Designing a minibinder against a DUF5071 domain-containing protein

The starting design is a 70-residue minibinder that rests its N-terminal loop and parts of two helices against a DUF5071 domain-containing protein from Flavobacteriales. Every structure and every effect on binding described here is computed, and none is measured.

Target sequence: MEINTKDLIPKDKHDIKRAENLKNYSYLELKSIIPELLEWLQDCNWPVAKPVSEYLVSINENITQEILNILKTNDQIWKYWIISIFGRITNDTFIREEIILIATNPTKDESLEYVDEIANEIIKERGWN

Starting binder sequence: QPKRYILGSFQRSRVHEALEEVVGSPVSDANFKAFLDSISAEETQELADLVDDEEGLIAYASALYERVQQ

Backbone model:
Amino acid sequence: MEINTKDLIPKDKHDIKRAENLKNYSYLELKSIIPELLEWLQDCNWPVAKPVSEYLVSINENITQEILNILKTNDQIWKYWIISIFGRITNDTFIREEIILIATNPTKDESLEYVDEIANEIIKERGWN
Amino acid sequence: QPKRYILGSFQRSRVHEALEEVVGSPVSDANFKAFLDSISAEETQELADLVDDEEGLIAYASALYERVQQ
Repeated sequence: MEINTKDLIPKDKHDIKRAENLKNYSYLELKSIIPELLEWLQDCNWPVAKPVSEYLVSINENITQEILNILKTNDQIWKYWIISIFGRITNDTFIREEIILIATNPTKDESLEYVDEIANEIIKERGWN
Repeated sequence: QPKRYILGSFQRSRVHEALEEVVGSPVSDANFKAFLDSISAEETQELADLVDDEEGLIAYASALYERVQQ
């Protein structure tokens, strides 16, 4: 392995070029930096988030545990975006069940930051109810 | 068409503080959510775009707050 994977992580919210380059690498090549890439989805209003999310969606089947881990944190804005991005395309039953749980039995903080609202939107869009 | 504009953590904190400046007292999380519920996605985005302009942010938040108090 001749690549330094840390150099492949976008350097700032405008580093679209590094983000677009991610598609040239397999999941196995980037496995060690997946958590850092997912952190760029904590604010998806930034330009870098779109190409990062597109790459992560392309490998979504490999990162189901990382997605589940985020859904169990207290970072509600991060959870909002993870549900919005991966809820539309996931085939994983544990992710589906977690989204349904948030939609039907949200915590107070999830409701305050609209995580229940996006979860309900996904359920309706996907026909999970 | 998104139902809401989702404020990032920094933007949310700054908008909450601006509303508290407008109200003149602390604003609970529930009342802050009610304020966000009362404004459009476009108005929320305008607040987000103003977070680095403190006077502009407070002025716009004041205008929105005055309207929702009717």

In the binder's loop, Arg4 lies against target Tyr114 and forms a salt bridge with Glu117. Binder Tyr5 rests on target Asn45, while binder Ile6 hydrogen-bonds to that asparagine through its backbone and leans on target Tyr80 and Trp81. From the binder's first helix, Arg12 reaches target Glu113 and the backbone of Leu112. In its second helix, Asp29 meets target Leu112, Lys33 lies across target Ser111, Leu112 and Tyr114, and Asp37 hydrogen-bonds to that tyrosine.

Every substitution is in the binder, and each candidate is compared with the parent, the best design so far.

1. Ala30, in the second helix, only grazes target Leu112. Would ordering A30E give us a better binder? Yes, it is predicted to be better. The glutamate forms a salt bridge with target Lys108, and the gain probably comes from pairing with a charge that alanine cannot engage. A30E is carried forward.

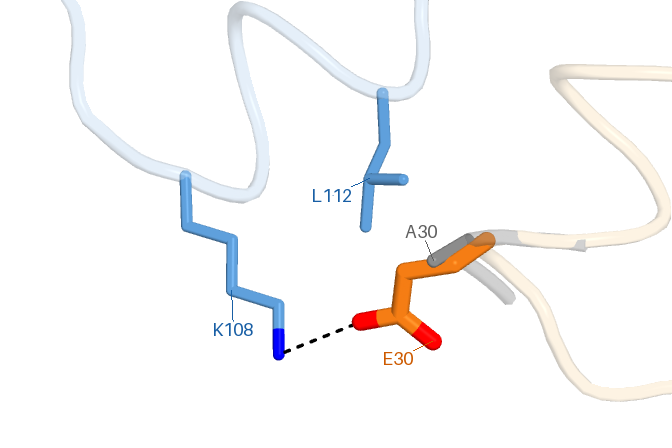
A30E beside target Lys108 and Leu112, with the old side chain in gray, the new one in orange and target residues in blue. These views use one predicted model apiece and draw its polar contacts as dashes; the text goes by what most predictions agree on, which may be fewer bonds.

2. Along the same helix, Lys33 lies on target Leu112 and Tyr114, Leu36 brushes Tyr114, and Asp37 hydrogen-bonds to it. Does K33T+L36W+D37E help or harm binding? It harms predicted binding severely, and the parent stays. The candidate cannot be placed reliably on the target. All three substitutions alter the surroundings of one tyrosine, so a spoiled fit there is plausible, though we cannot single out a cause.

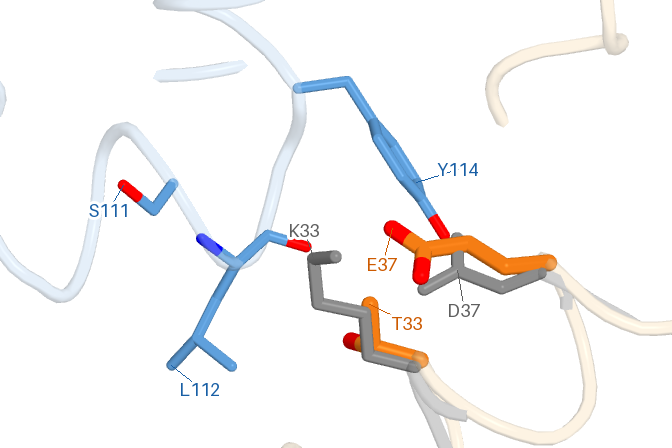
K33T and D37E laid onto the parent's pose, with target Ser111, Leu112 and Tyr114.

3. Ser13 in the first helix and Asn31 in the second have no lasting contact with the target. Does the S13K+N31E candidate lose affinity? No, it is predicted to gain affinity. Neither new residue settles against the target, so contacts do not explain the result. Lysine and glutamate generally suit helices better than serine and asparagine, which might steady the binder. Both substitutions join the parent.

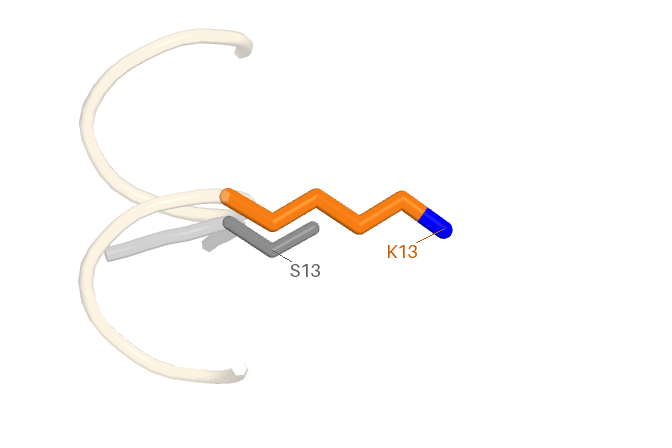
S13K, with no target residue near enough to be drawn.

4. Arg4 touches target Tyr114 and pairs with Glu117. Lys33 spans target Ser111, Leu112 and Tyr114, and in this parent its backbone also hydrogen-bonds to the tyrosine. After R4F+K33F, how well does the design bind? The prediction is far less well than before, so we keep the parent. No trustworthy binding arrangement emerges. Phenylalanine cannot replace the salt bridge, and rigid rings may fit poorly where flexible, charged chains lie.

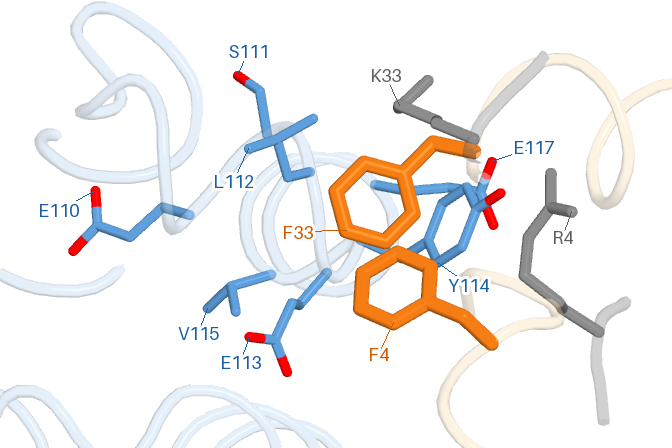
R4F and K33F laid onto the parent's pose, with target residues including Leu112, Tyr114 and Glu117.

5. Ile6 now touches target Tyr80, Trp81 and Tyr114 and keeps its backbone bond to Asn45, while Lys33 covers target Ser111, Leu112 and Tyr114. What is the net effect of I6R+K33F? A large net loss in computed binding, and the candidate is set aside. Its position on the target is uncertain. Bringing a charge into a largely nonpolar contact may be costly, but K33F, shared with the previous candidate, could also be responsible.

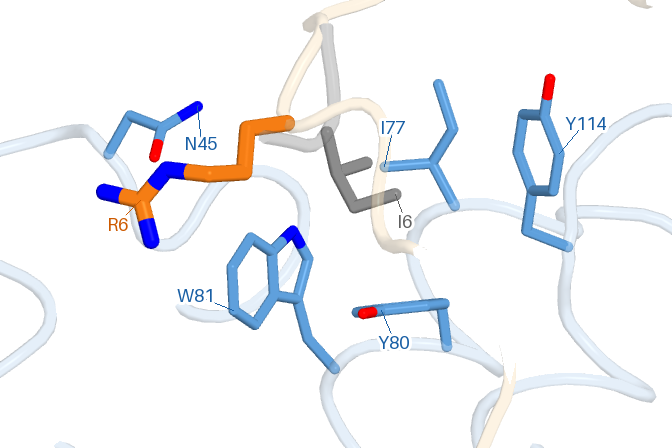
I6R laid onto the parent's pose, with target Asn45, Ile77, Tyr80, Trp81 and Tyr114.

6. In the loop, Arg4 engages target Tyr114 and Glu117, Tyr5 rests on target Asn45, and Ile6 sits among the target's aromatic rings. Is R4F+Y5F+I6R likely to be harmful? Yes, it is predicted to be very harmful, and the parent stands. Phe5 still meets target Asn45. Arg6 keeps the isoleucine's contacts and adds a salt bridge to target Glu113 and a hydrogen bond to its backbone. But Phe4 finds no steady partner, the binder shifts, and its Lys33 and Leu36 leave target Ser111 and Tyr114, respectively. The new bonds apparently cannot repay those losses.

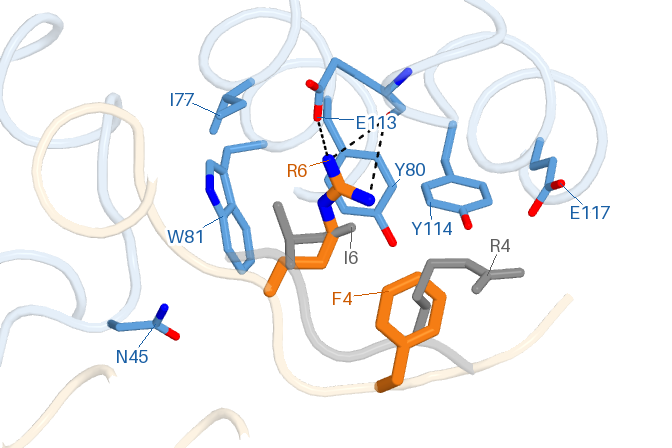
R4F and I6R, with target residues including Tyr80, Trp81, Glu113, Tyr114 and Glu117.

7. Lys3, in the loop, just skims target Glu121, and Leu36 now sits against target Tyr114. Would K3I+L36V give us a better binder than the parent? No, it is predicted to be far worse, and we leave it behind. Its contacts cannot be read with confidence. Valine is shorter than leucine and less comfortable in a helix, so it may support the tyrosine poorly, although losing the lysine's charge could matter too.

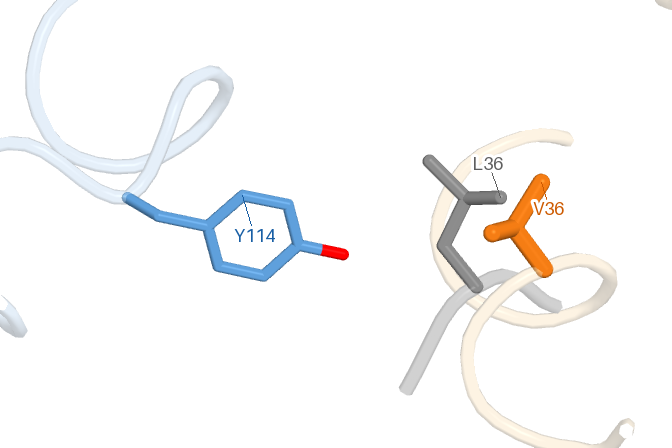
L36V beside target Tyr114.

8. Gln1, at the binder's tip, has no regular partner, whereas Lys33 lies along target Ser111, Leu112 and Tyr114. Does Q1M+K33Q help or harm? It greatly harms modelled binding, so neither substitution is kept. The candidate finds no dependable seat on the target. K33Q is the natural suspect, since glutamine lacks lysine's reach and charge, but it is not tested alone.

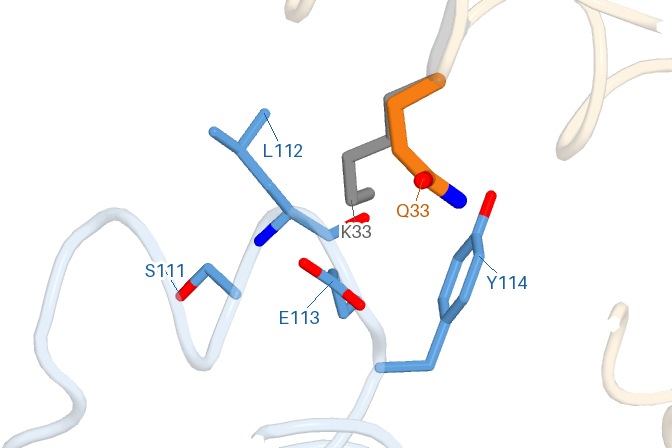
K33Q laid onto the parent's pose, with target Ser111, Leu112, Glu113 and Tyr114.

9. Phe10 and Val23 in the first helix and Ala61 in the fourth make no sustained contact with the target. Does F10E+V23T+A61V cost affinity? No, predicted affinity rises, and all three substitutions enter the parent. The new residues also stay out of the interface, and binder Ile6 even loses its contact with target Tyr114. The contacts leave this gain unexplained; an effect on the binder's own fold is one possibility.

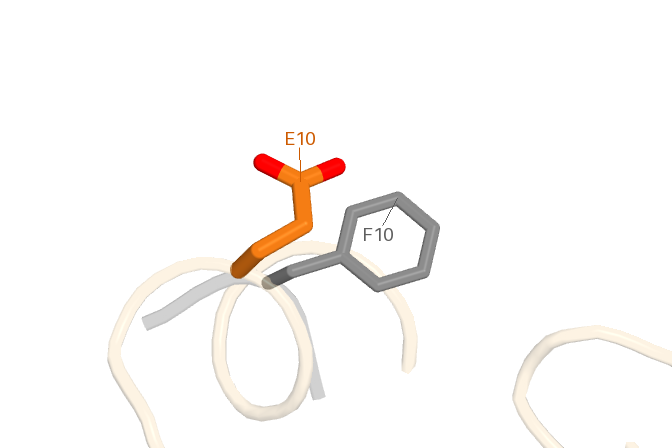
F10E, with no target residue close enough to appear.

10. In this parent, Tyr5 both rests on target Asn45 and hydrogen-bonds to it. How well does the binder hold after Y5N? Less well, according to the prediction, so tyrosine stays. Asn5 keeps a hydrogen bond to target Asn45 but loses the packing, and the binder moves. Its Pro2 now touches target Trp81, and the backbones of its Lys3 and Arg4 bond to target Glu121 and Tyr80, respectively. Meanwhile binder Arg12 lets go of target Leu112 and Glu113, and binder Asp29 leaves that leucine too. The ring probably helps position the loop so that the helices can also engage.

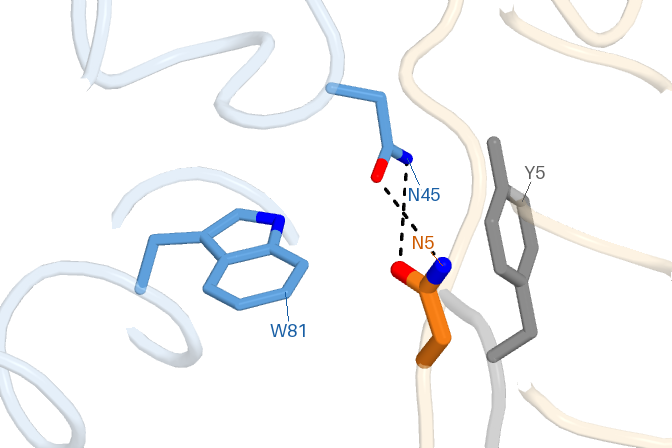
Y5N beside target Asn45 and Trp81.

11. Lys3 now forms a salt bridge with target Glu117, and Ile6 holds target Asn45, Tyr80 and Trp81. What does K3R+I6R do to binding overall? It brings a large predicted loss, and the parent is unchanged. No clear bound arrangement is found. Because K3R preserves the positive charge, and the other candidates carrying I6R also fare badly, suspicion falls mainly on position 6.

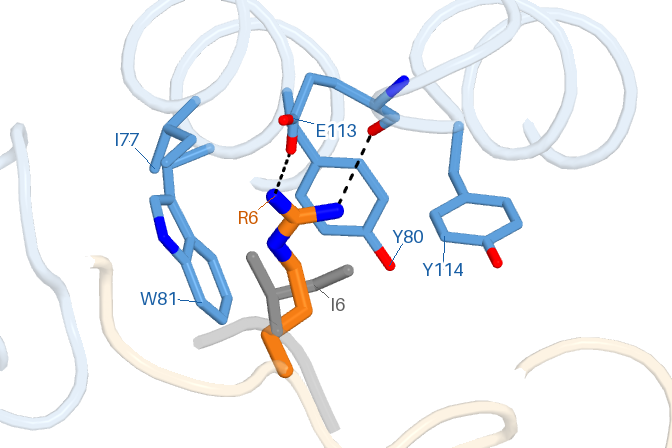
I6R with target Ile77, Tyr80, Trp81, Glu113 and Tyr114.

12. Ile6 presses its branched side chain against target Tyr80 and Trp81 while its backbone bonds to Asn45. Is I6F likely to hurt binding? Yes, the computed harm is large, and isoleucine is retained. The binder can no longer be positioned with any certainty, and here one substitution is responsible. Being hydrophobic is evidently not enough: the larger, flat ring probably does not fit where isoleucine does.

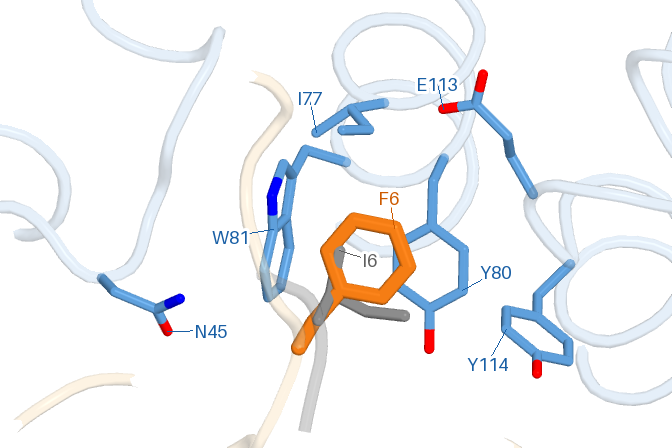
I6F laid onto the parent's pose, with target residues including Asn45, Tyr80 and Trp81.

13. Lys3 pairs with target Glu117, Ile6 lies on target Tyr80 and Trp81, and Ala34 in the second helix has no steady partner. Would ordering K3F+I6F+A34N improve on what we have? No, we expect a far worse binder and keep the parent. There is no reliable interface to inspect. I6F alone is enough for a loss of this kind, so we learn only that the other two substitutions do not rescue it.

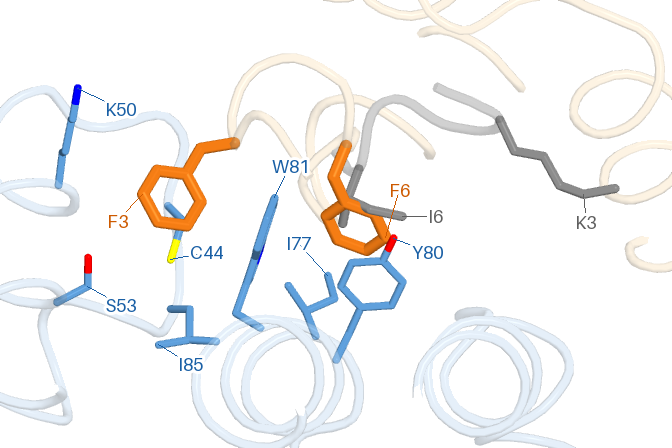
K3F and I6F, with target residues including Lys50, Ile77, Tyr80 and Trp81.

14. Leu7, in the loop, makes glancing contact with target Ile77, and Asp29 rests against target Leu112. Is L7Y+D29L a help or a hindrance? It is a serious hindrance to predicted binding and is not carried forward. How this candidate would sit is unresolved. Tyrosine may crowd the loop, or leucine may upset the second helix's placement, but the pair does not let us separate these ideas.

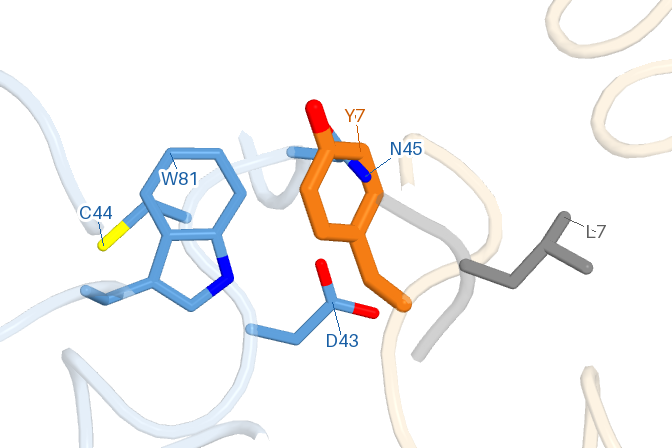
L7Y laid onto the parent's pose, with target Asp43, Cys44, Asn45 and Trp81.

15. Arg4 and Lys33 both touch target Tyr114, with the arginine also bridging to target Glu117 and the lysine covering target Ser111 and Leu112. Does the R4M+K33G candidate lose affinity? Yes, much of its predicted affinity goes, and the parent remains. No convincing complex forms. Methionine offers length without charge, and glycine removes a side chain while tending to loosen a helix, so either could contribute.

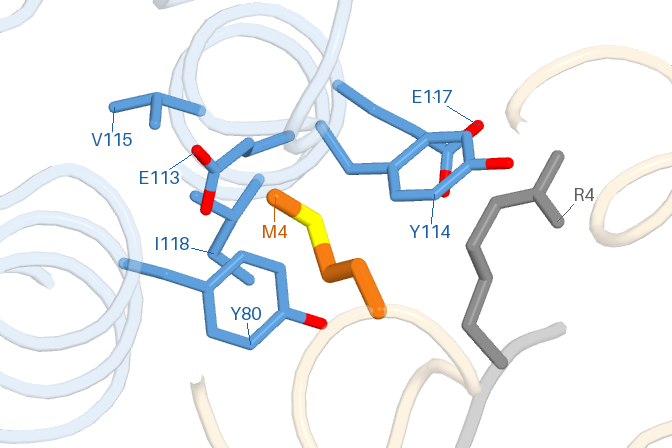
R4M laid onto the parent's pose, with target residues including Tyr80, Tyr114 and Glu117.

16. Tyr5 and Ile6 both hydrogen-bond to target Asn45, and the isoleucine also meets target Tyr80 and Trp81. After Y5S+I6F, how well does the design bind? Far less well in the computation, so we stay with the parent. Its placement is too doubtful to assign contacts. I6F could account for the loss, and serine also removes the ring that seems useful at position 5.

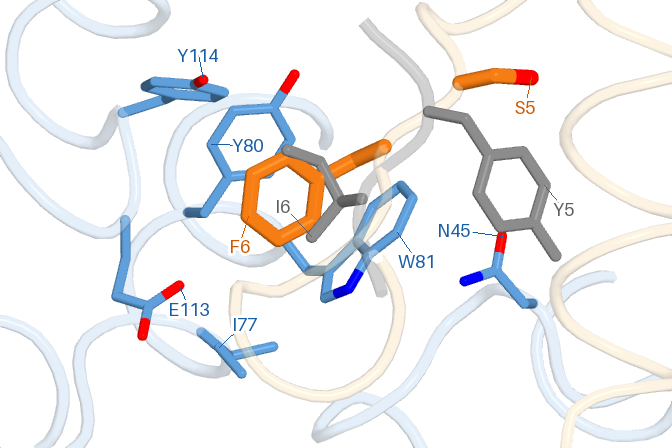
Y5S and I6F, with target residues including Asn45, Tyr80 and Trp81.

The best design overall is candidate 9, which carries F10E+S13K+V23T+A30E+N31E+A61V relative to the start. It is predicted to bind far better than the starting design, and its interface is modelled with confidence.

Final binder sequence: QPKRYILGSEQRKRVHEALEEVTGSPVSDEEFKAFLDSISAEETQELADLVDDEEGLIAYVSALYERVQQ

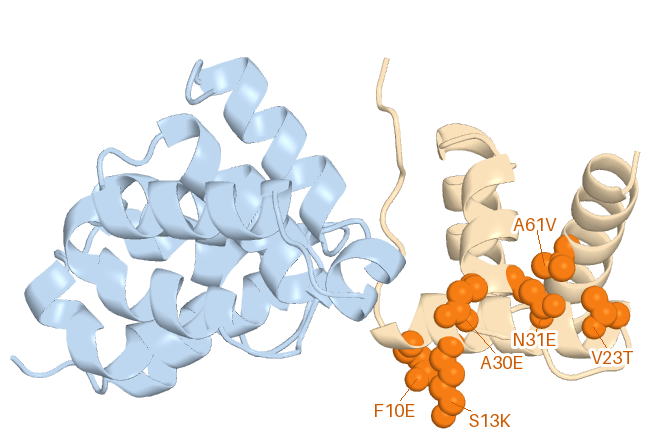
The whole final complex, with the target in pale blue, the binder in pale orange and side chains that differ from the start as orange spheres.

What, then, does this target want from a binder? In the loop, the predictions favor positive side chains at positions 3 and 4 facing target Glu117, tyrosine at 5 against target Asn45, and a compact, branched isoleucine at 6 against target Tyr80 and Trp81. In the helices, they favor glutamate at 30 opposite target Lys108, with binder Lys33, Leu36 and Asp37 gathered around target Tyr114, and binder Arg12 and Asp29 beside target Leu112. The evidence is most direct at positions 5, 6 and 30, each changed alone.

The predictions argue against phenylalanine at 6 and against trading the ring at 5 for a small polar side chain. From combined substitutions only, they also discourage arginine at 6, removing the charge at 3 or 4, and replacing Lys33 or Leu36. They favor preserving these contacts while pairing a nearby target charge and varying helical positions outside the interface.